# Tuning a nanobody interface against ribonuclease HI

The target is ribonuclease HI (RNASEH1, rnhA).

Target sequence: MALSIYVDGSGGTNSGYGFFVKETGESNYENKPEITNNQAEYLAIISALKKFENSNDEIIIYSDSKNTVNQLNHEFAINNEQLRSLAREAWSLIAKFSNLKLRWVPRSENLAGKMLGS

Starting nanobody, numbered sequentially rather than by an antibody scheme: QWQLVESGGGLVQAGGSLRLSCTASGFTFSTYIMGWYRQTAGNEREWVAAINIKSNAVYADSVKGRFTISRDNAKNTVYLQMNSLKPEDTAVYYCAAASKPYKFGKGAIDYWGQGTPVTVSS

Predicted starting complex, target first:
Amino acid sequence: MALSIYVDGSGGTNSGYGFFVKETGESNYENKPEITNNQAEYLAIISALKKFENSNDEIIIYSDSKNTVNQLNHEFAINNEQLRSLAREAWSLIAKFSNLKLRWVPRSENLAGKMLGS
Amino acid sequence: QWQLVESGGGLVQAGGSLRLSCTASGFTFSTYIMGWYRQTAGNEREWVAAINIKSNAVYADSVKGRFTISRDNAKNTVYLQMNSLKPEDTAVYYCAAASKPYKFGKGAIDYWGQGTPVTVSS
């Protein structure tokens, strides 16, 4: 069975990140102060990867951050050391999956933003 | 002591409508994600809909466009308006509550109601 996992993150005053699973309604959210929007987007993906790392299902992770998706899919350079560190963590987790895809989705279609959003 | 009490279930013909209610007590309703699950005999509970503390709603594909979840924090009540009912909607409907952080899903539910049966005849 395929799982469609939507992620969302935000920085600023009430910063945090989380995910929502379309097929099951499962969600999670964590507050994490003093992170940027870009860091929050990476952490959202990392949190989903960690949660589902033992799944044998097809996993599709949807993010509304085009830069984050393209950086993790090796299409864009990463010129920030904190983001490179998060990218290395994400890639080590991705390597554990037999069938994982990371795709961009418009913000208006991001179910995580609808469920977890501020 | 916490409580979730469902009501509004019953027998209805296909194409009809029902409105389920779930009234909460014993916890701070306004800070919980609320949802509805349903269960047919011999099967596990199936997620139907969820609504967060800001009243943003998400739905299972099987009910999207026909069911509407809503909440009234002043009455500590979550609702499920079920329109265009089909025989396959026949189930026991359960109210569910999940606390912060915003976790929802079968393993993350803090409180379950007793269930209210819905039968849709063809």

All structures and binding outcomes here are computed predictions, not laboratory measurements.

## 1. V58I and F104Y

The starting nanobody is the first template. Its Val58 in CDR2 rests against target Phe20 and Met115, while its Phe104 in CDR3 makes backbone hydrogen bonds to target Ser27. The variant is predicted to bind worse. It has no reliable pose, so neither the extra methyl nor the added hydroxyl can be singled out.

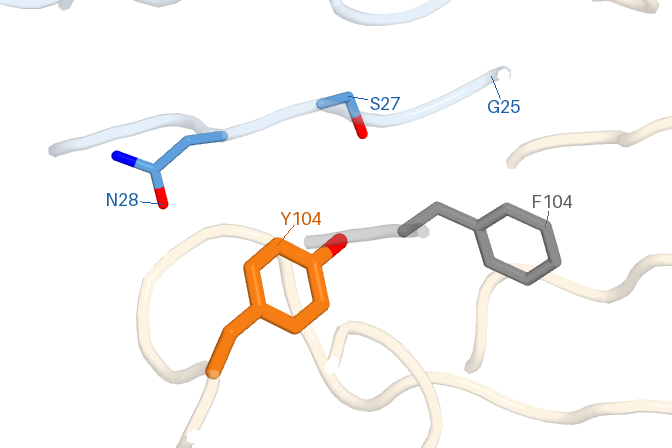
F104Y overlaid on the template's pose, with the old side chain gray, the new one orange, and target Gly25, Ser27 and Asn28 blue. Each close-up shows one of several predicted models, with close polar atoms joined by dashes; the text follows the consensus of the predictions, so the two can differ.

## 2. P101M and G105K

In CDR3, Pro101 has no steady contact and Gly105 grazes target Gly25 and Glu26. Predicted affinity falls, and the placement becomes uncertain. Proline and glycine both have unusual backbone preferences, so replacing them may reshape the loop.

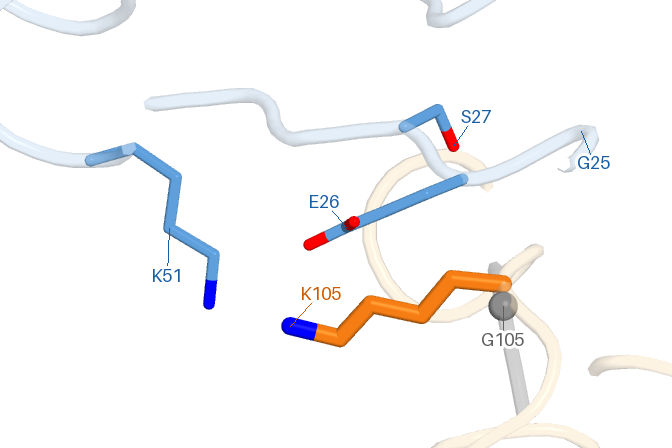
G105K beside target Gly25, Glu26 and Ser27.

## 3. N52W and F104Y

Asn52 in CDR2 lies against target Met115 and hydrogen-bonds to its backbone, while binder Phe104 pairs with target Ser27. The calculation strongly disfavors these changes. No dependable pose emerges, but tryptophan may be too bulky for a small polar residue's site.

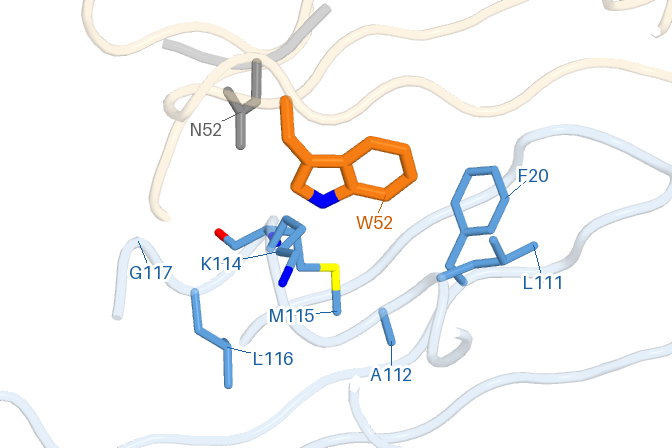
N52W with target Phe20, Lys114 and Met115.

## 4. Y102D and K103F

In CDR3, Tyr102 leans on target Tyr29 and Lys103 on target Asn28. The pair is predicted to destabilize the complex. The new contacts are unresolved, though a short, charged aspartate would plausibly cover the target's ring poorly.

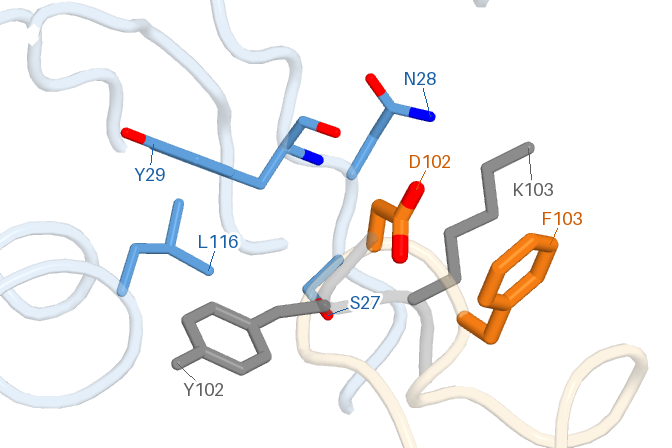
Y102D and K103F near target Asn28, Tyr29 and Leu116.

## 5. I33T and Y102R

Ile33 in CDR1 contacts target Met115, and binder Tyr102 contacts target Tyr29. Predicted affinity rises sharply, and this variant becomes the template.

Binder Arg102 lies against target Tyr29 and Leu116, hydrogen-bonding to the former and to the latter's backbone, while its own backbone bonds to target Ser27. Binder Thr33 only brushes target Met115, and binder Lys54 gains a hydrogen bond to the backbone of target Ser118. Arginine's long stem and polar tip seem suited to bridging the target's strand and helix, although I33T may share the credit.

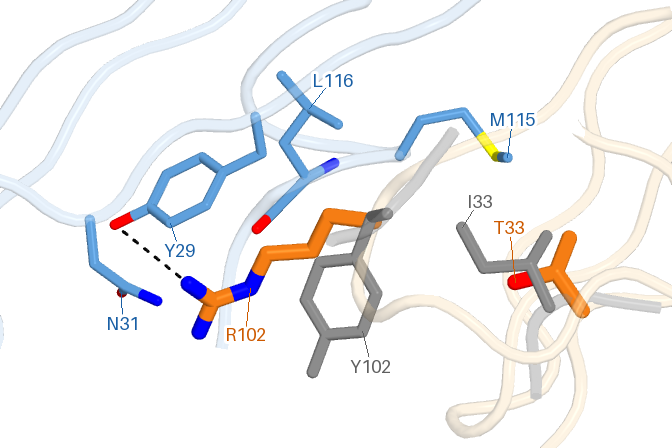
Y102R and I33T with target Tyr29, Met115 and Leu116.

## 6. I53T and N56G

In CDR2, Ile53 has no lasting contact, while Asn56 touches target Lys114 and hydrogen-bonds to its backbone. The variant is favored by the calculation, so both changes join the template.

Binder Thr53 still has no steady partner, and Gly56 just skims target Lys114. Binder Ala50 and Phe104 gain packing against target Met115, as does binder Asp61 against target Lys22. Meanwhile, binder Asn52 loses its packing on that methionine, and Lys54 its new hydrogen bond. Glycine may let the nanobody settle differently, but the two changes are not tested separately.

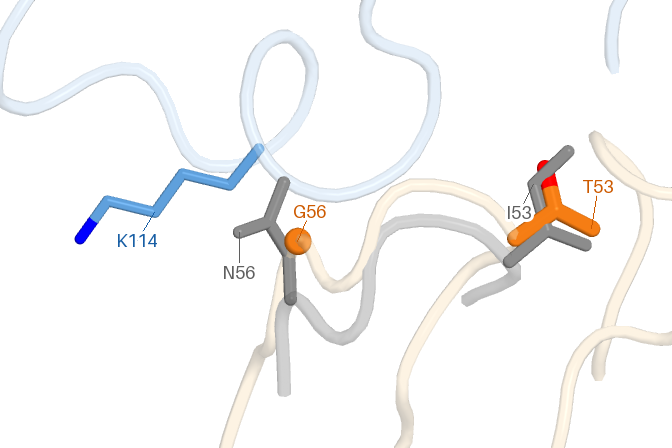
N56G and I53T with target Lys114.

## 7. N52D and R102H

Binder Asn52 now hydrogen-bonds to the backbone of target Lys114 and Met115, and binder Arg102 engages target Ser27 and Tyr29. This variant is predicted to bind far worse, with no trustworthy pose. Aspartate's side chain cannot donate hydrogen bonds to backbone carbonyls, and histidine lacks arginine's reach, so either could be responsible.

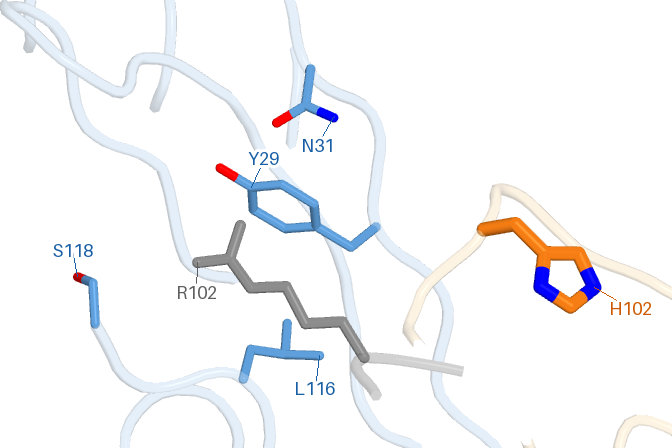
R102H overlaid on the template's pose near target Tyr29 and Leu116.

## 8. K103Q

Lys103 in CDR3 sits against target Asn28. With glutamine there, predicted affinity falls. The new residue keeps that packing and adds hydrogen bonds to target Asn28 and the backbone of target Tyr29, so the contacts do not explain the loss.

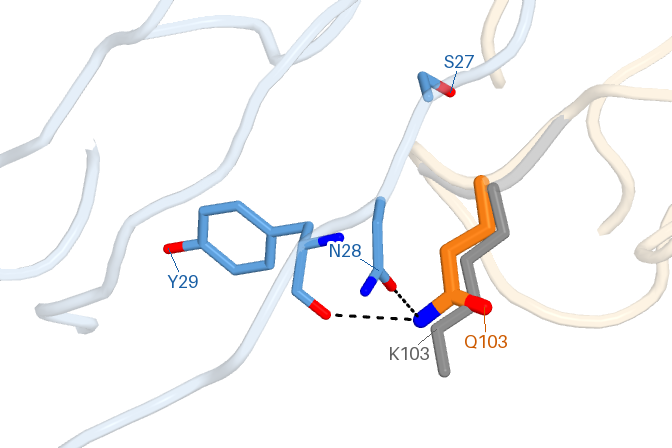
K103Q beside target Ser27, Asn28 and Tyr29.

## 9. G56I and F104Y

Binder Gly56 grazes target Lys114, while binder Phe104 bonds to target Ser27 and rests on target Met115. The changes are predicted to destabilize the complex greatly. No clear pose results; a branched residue may strain CDR2, or the hydroxyl may fit poorly in a nonpolar contact.

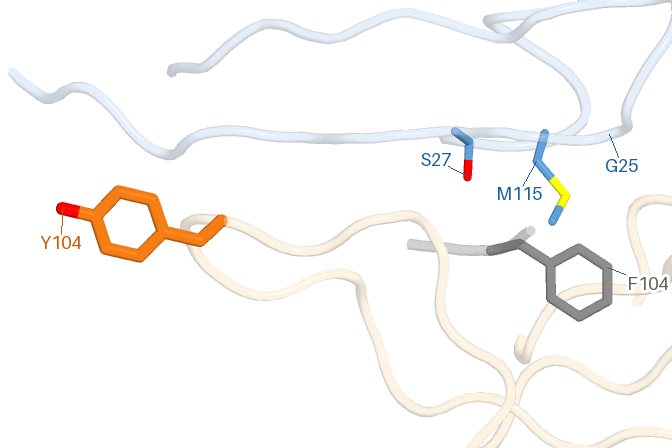
F104Y overlaid on the template's pose with target Gly25, Ser27 and Met115.

## 10. N52F and G105H

Binder Asn52 bonds to the target helix's backbone, and binder Gly105 lightly touches target Gly25 and Glu26. Predicted affinity drops steeply, leaving the binding mode undefined. Phenylalanine cannot replace the amide's hydrogen bonds, and both larger side chains could crowd the interface.

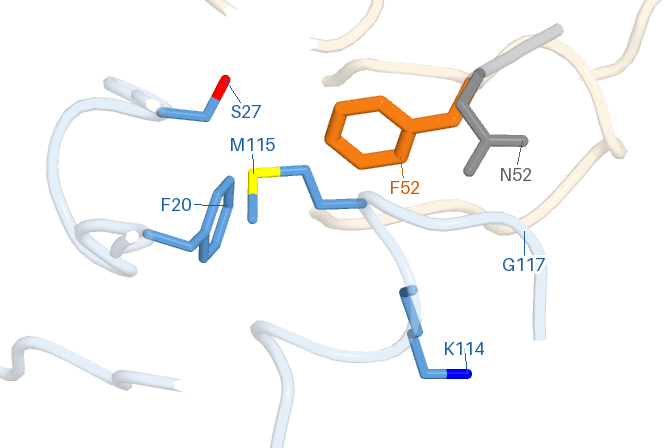
N52F among target Phe20, Lys114 and Met115.

## 11. K103A and F104R

In CDR3, Lys103 contacts target Asn28, and Phe104 contacts target Ser27 and Met115. The variant is heavily disfavored by the calculation and cannot be placed reliably. Putting a charge where an aromatic ring meets methionine is a plausible cost, though alanine may contribute.

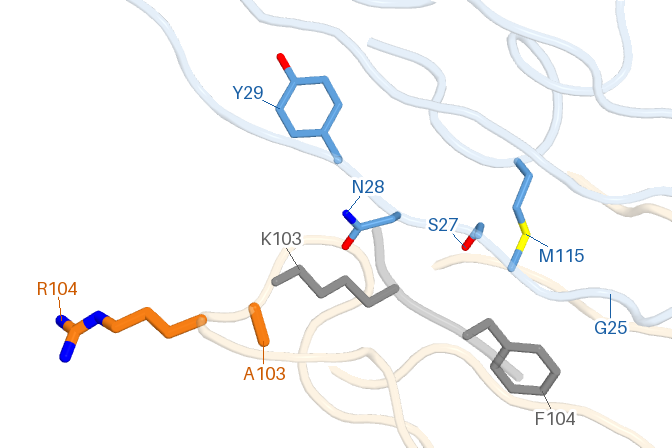
F104R and K103A overlaid on the template's pose near target Ser27, Asn28 and Met115.

## 12. T33W and G105K

Binder Thr33 makes only glancing contact with target Met115, as does binder Gly105 with target Gly25 and Glu26. Much worse binding is predicted, without a convincing pose. A light contact need not mean spare room, and these side chains may simply be too large.

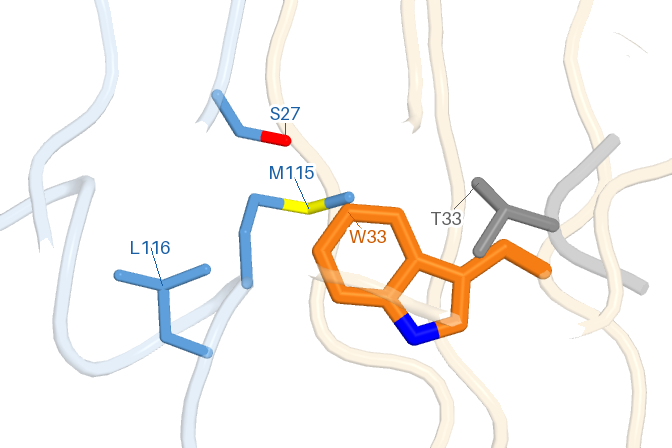
T33W with target Ser27, Met115 and Leu116.

## 13. K103I

Binder Lys103, still against target Asn28, becomes isoleucine. The change is predicted to stabilize the complex and enters the template. Ile103 only brushes target Ser27, Asn28 and Tyr29, so contacts do not account for the gain. Unlike lysine or glutamine, isoleucine is beta-branched, which may encourage an extended backbone alongside the target strand.

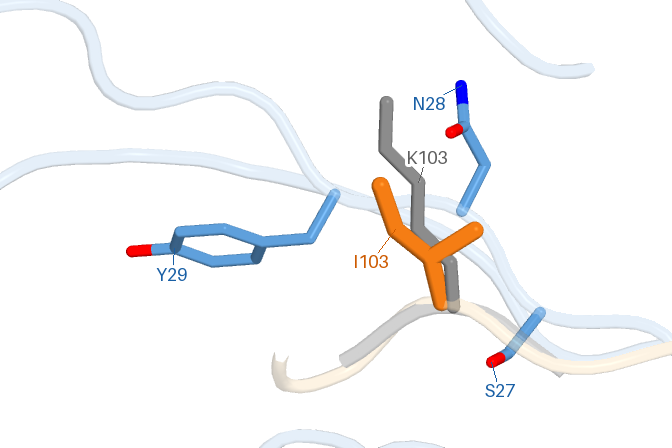
K103I beside target Ser27, Asn28 and Tyr29.

## 14. S55G and R102N

Ser55 in CDR2 has no steady partner, while binder Arg102 bonds to target Ser27 and lies across target Tyr29 and Leu116. Predicted affinity falls sharply. Binder Gly55 likewise makes no lasting contact, and Asn102 retains only the packing against target Tyr29. Losing the bridge to the helix is the likelier cause, although a looser CDR2 could matter.

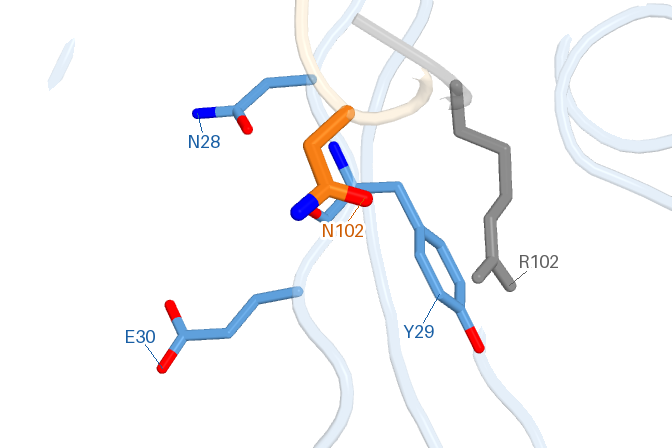
R102N near target Asn28, Tyr29 and Glu30, with the template overlaid on the variant's pose.

## 15. R102L and F104N

Binder Arg102 and Phe104 both bond through their backbones to target Ser27, and between them cover target Tyr29, Met115 and Leu116. The calculation strongly disfavors this pair. With no credible pose, the reason is tentative: leucine gives up reach, and asparagine gives up nonpolar surface.

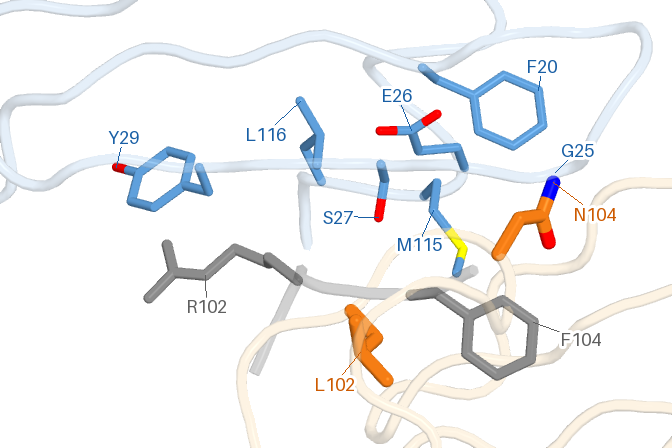
F104N and R102L overlaid on the template's pose with target Ser27, Tyr29, Met115 and Leu116.

## 16. K54Q and R102V

Lys54 in CDR2 touches target Ser118, and binder Arg102 spans target Tyr29 and Leu116. The variant is predicted to bind far worse. Its contacts are uncertain, but valine is probably too short for that span, and the effect of K54Q cannot be separated.

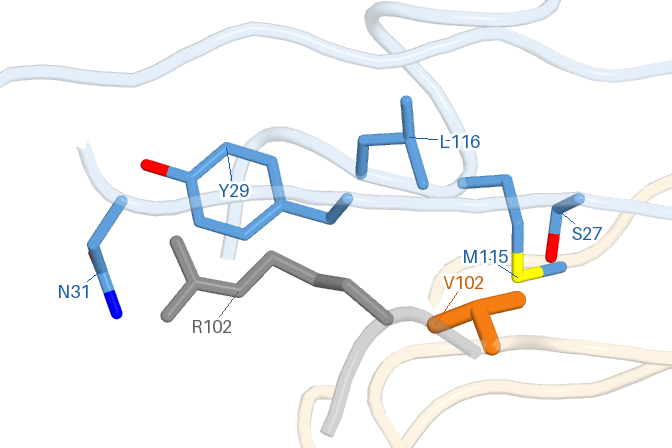
R102V near target Ser27, Tyr29 and Leu116.

## What the predictions favor

The best design carries I33T, I53T, N56G, Y102R and K103I. It has a confidently modelled interface and is predicted to bind far better than the starting nanobody.

Final sequence: QWQLVESGGGLVQAGGSLRLSCTASGFTFSTYTMGWYRQTAGNEREWVAAINTKSGAVYADSVKGRFTISRDNAKNTVYLQMNSLKPEDTAVYYCAAASKPRIFGKGAIDYWGQGTPVTVSS

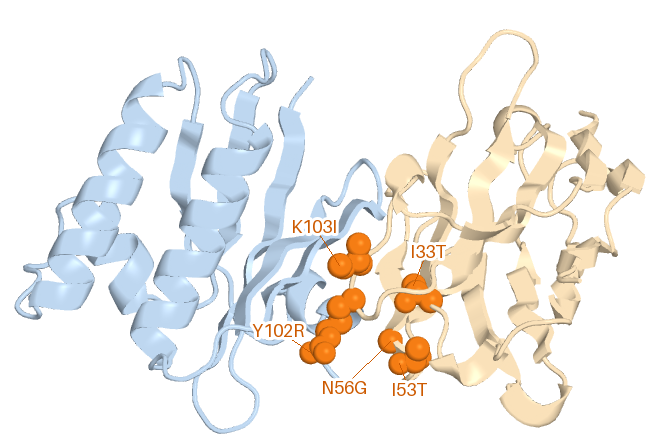
The final complex, with the target pale blue, the nanobody pale orange and its changed side chains as orange spheres.

The predictions favor a binder that holds both the target strand around Ser27 and the target helix around Met115. In CDR3, that means a long arginine at 102 and a nonpolar phenylalanine at 104, both with backbones bonded to the strand. Between them, isoleucine is preferred to lysine or glutamine, despite making lighter contact.

In CDR2, the small amide of Asn52 bonds to the helix backbone, nonpolar Ala50 and Val58 cover target Met115, and Lys54 meets target Ser118. Framework Trp47 rests on target Phe20, Thr24 and Gly25, and framework Asp61 forms a salt bridge with target Lys22, though neither is varied.

The calculations suggest keeping binder positions 33, 56 and 105 small, and avoiding aromatic or acidic residues at 52, shorter residues at 102, and added polarity at 104. These warnings all come from paired changes, so they are less certain for any one position than the preference at 103.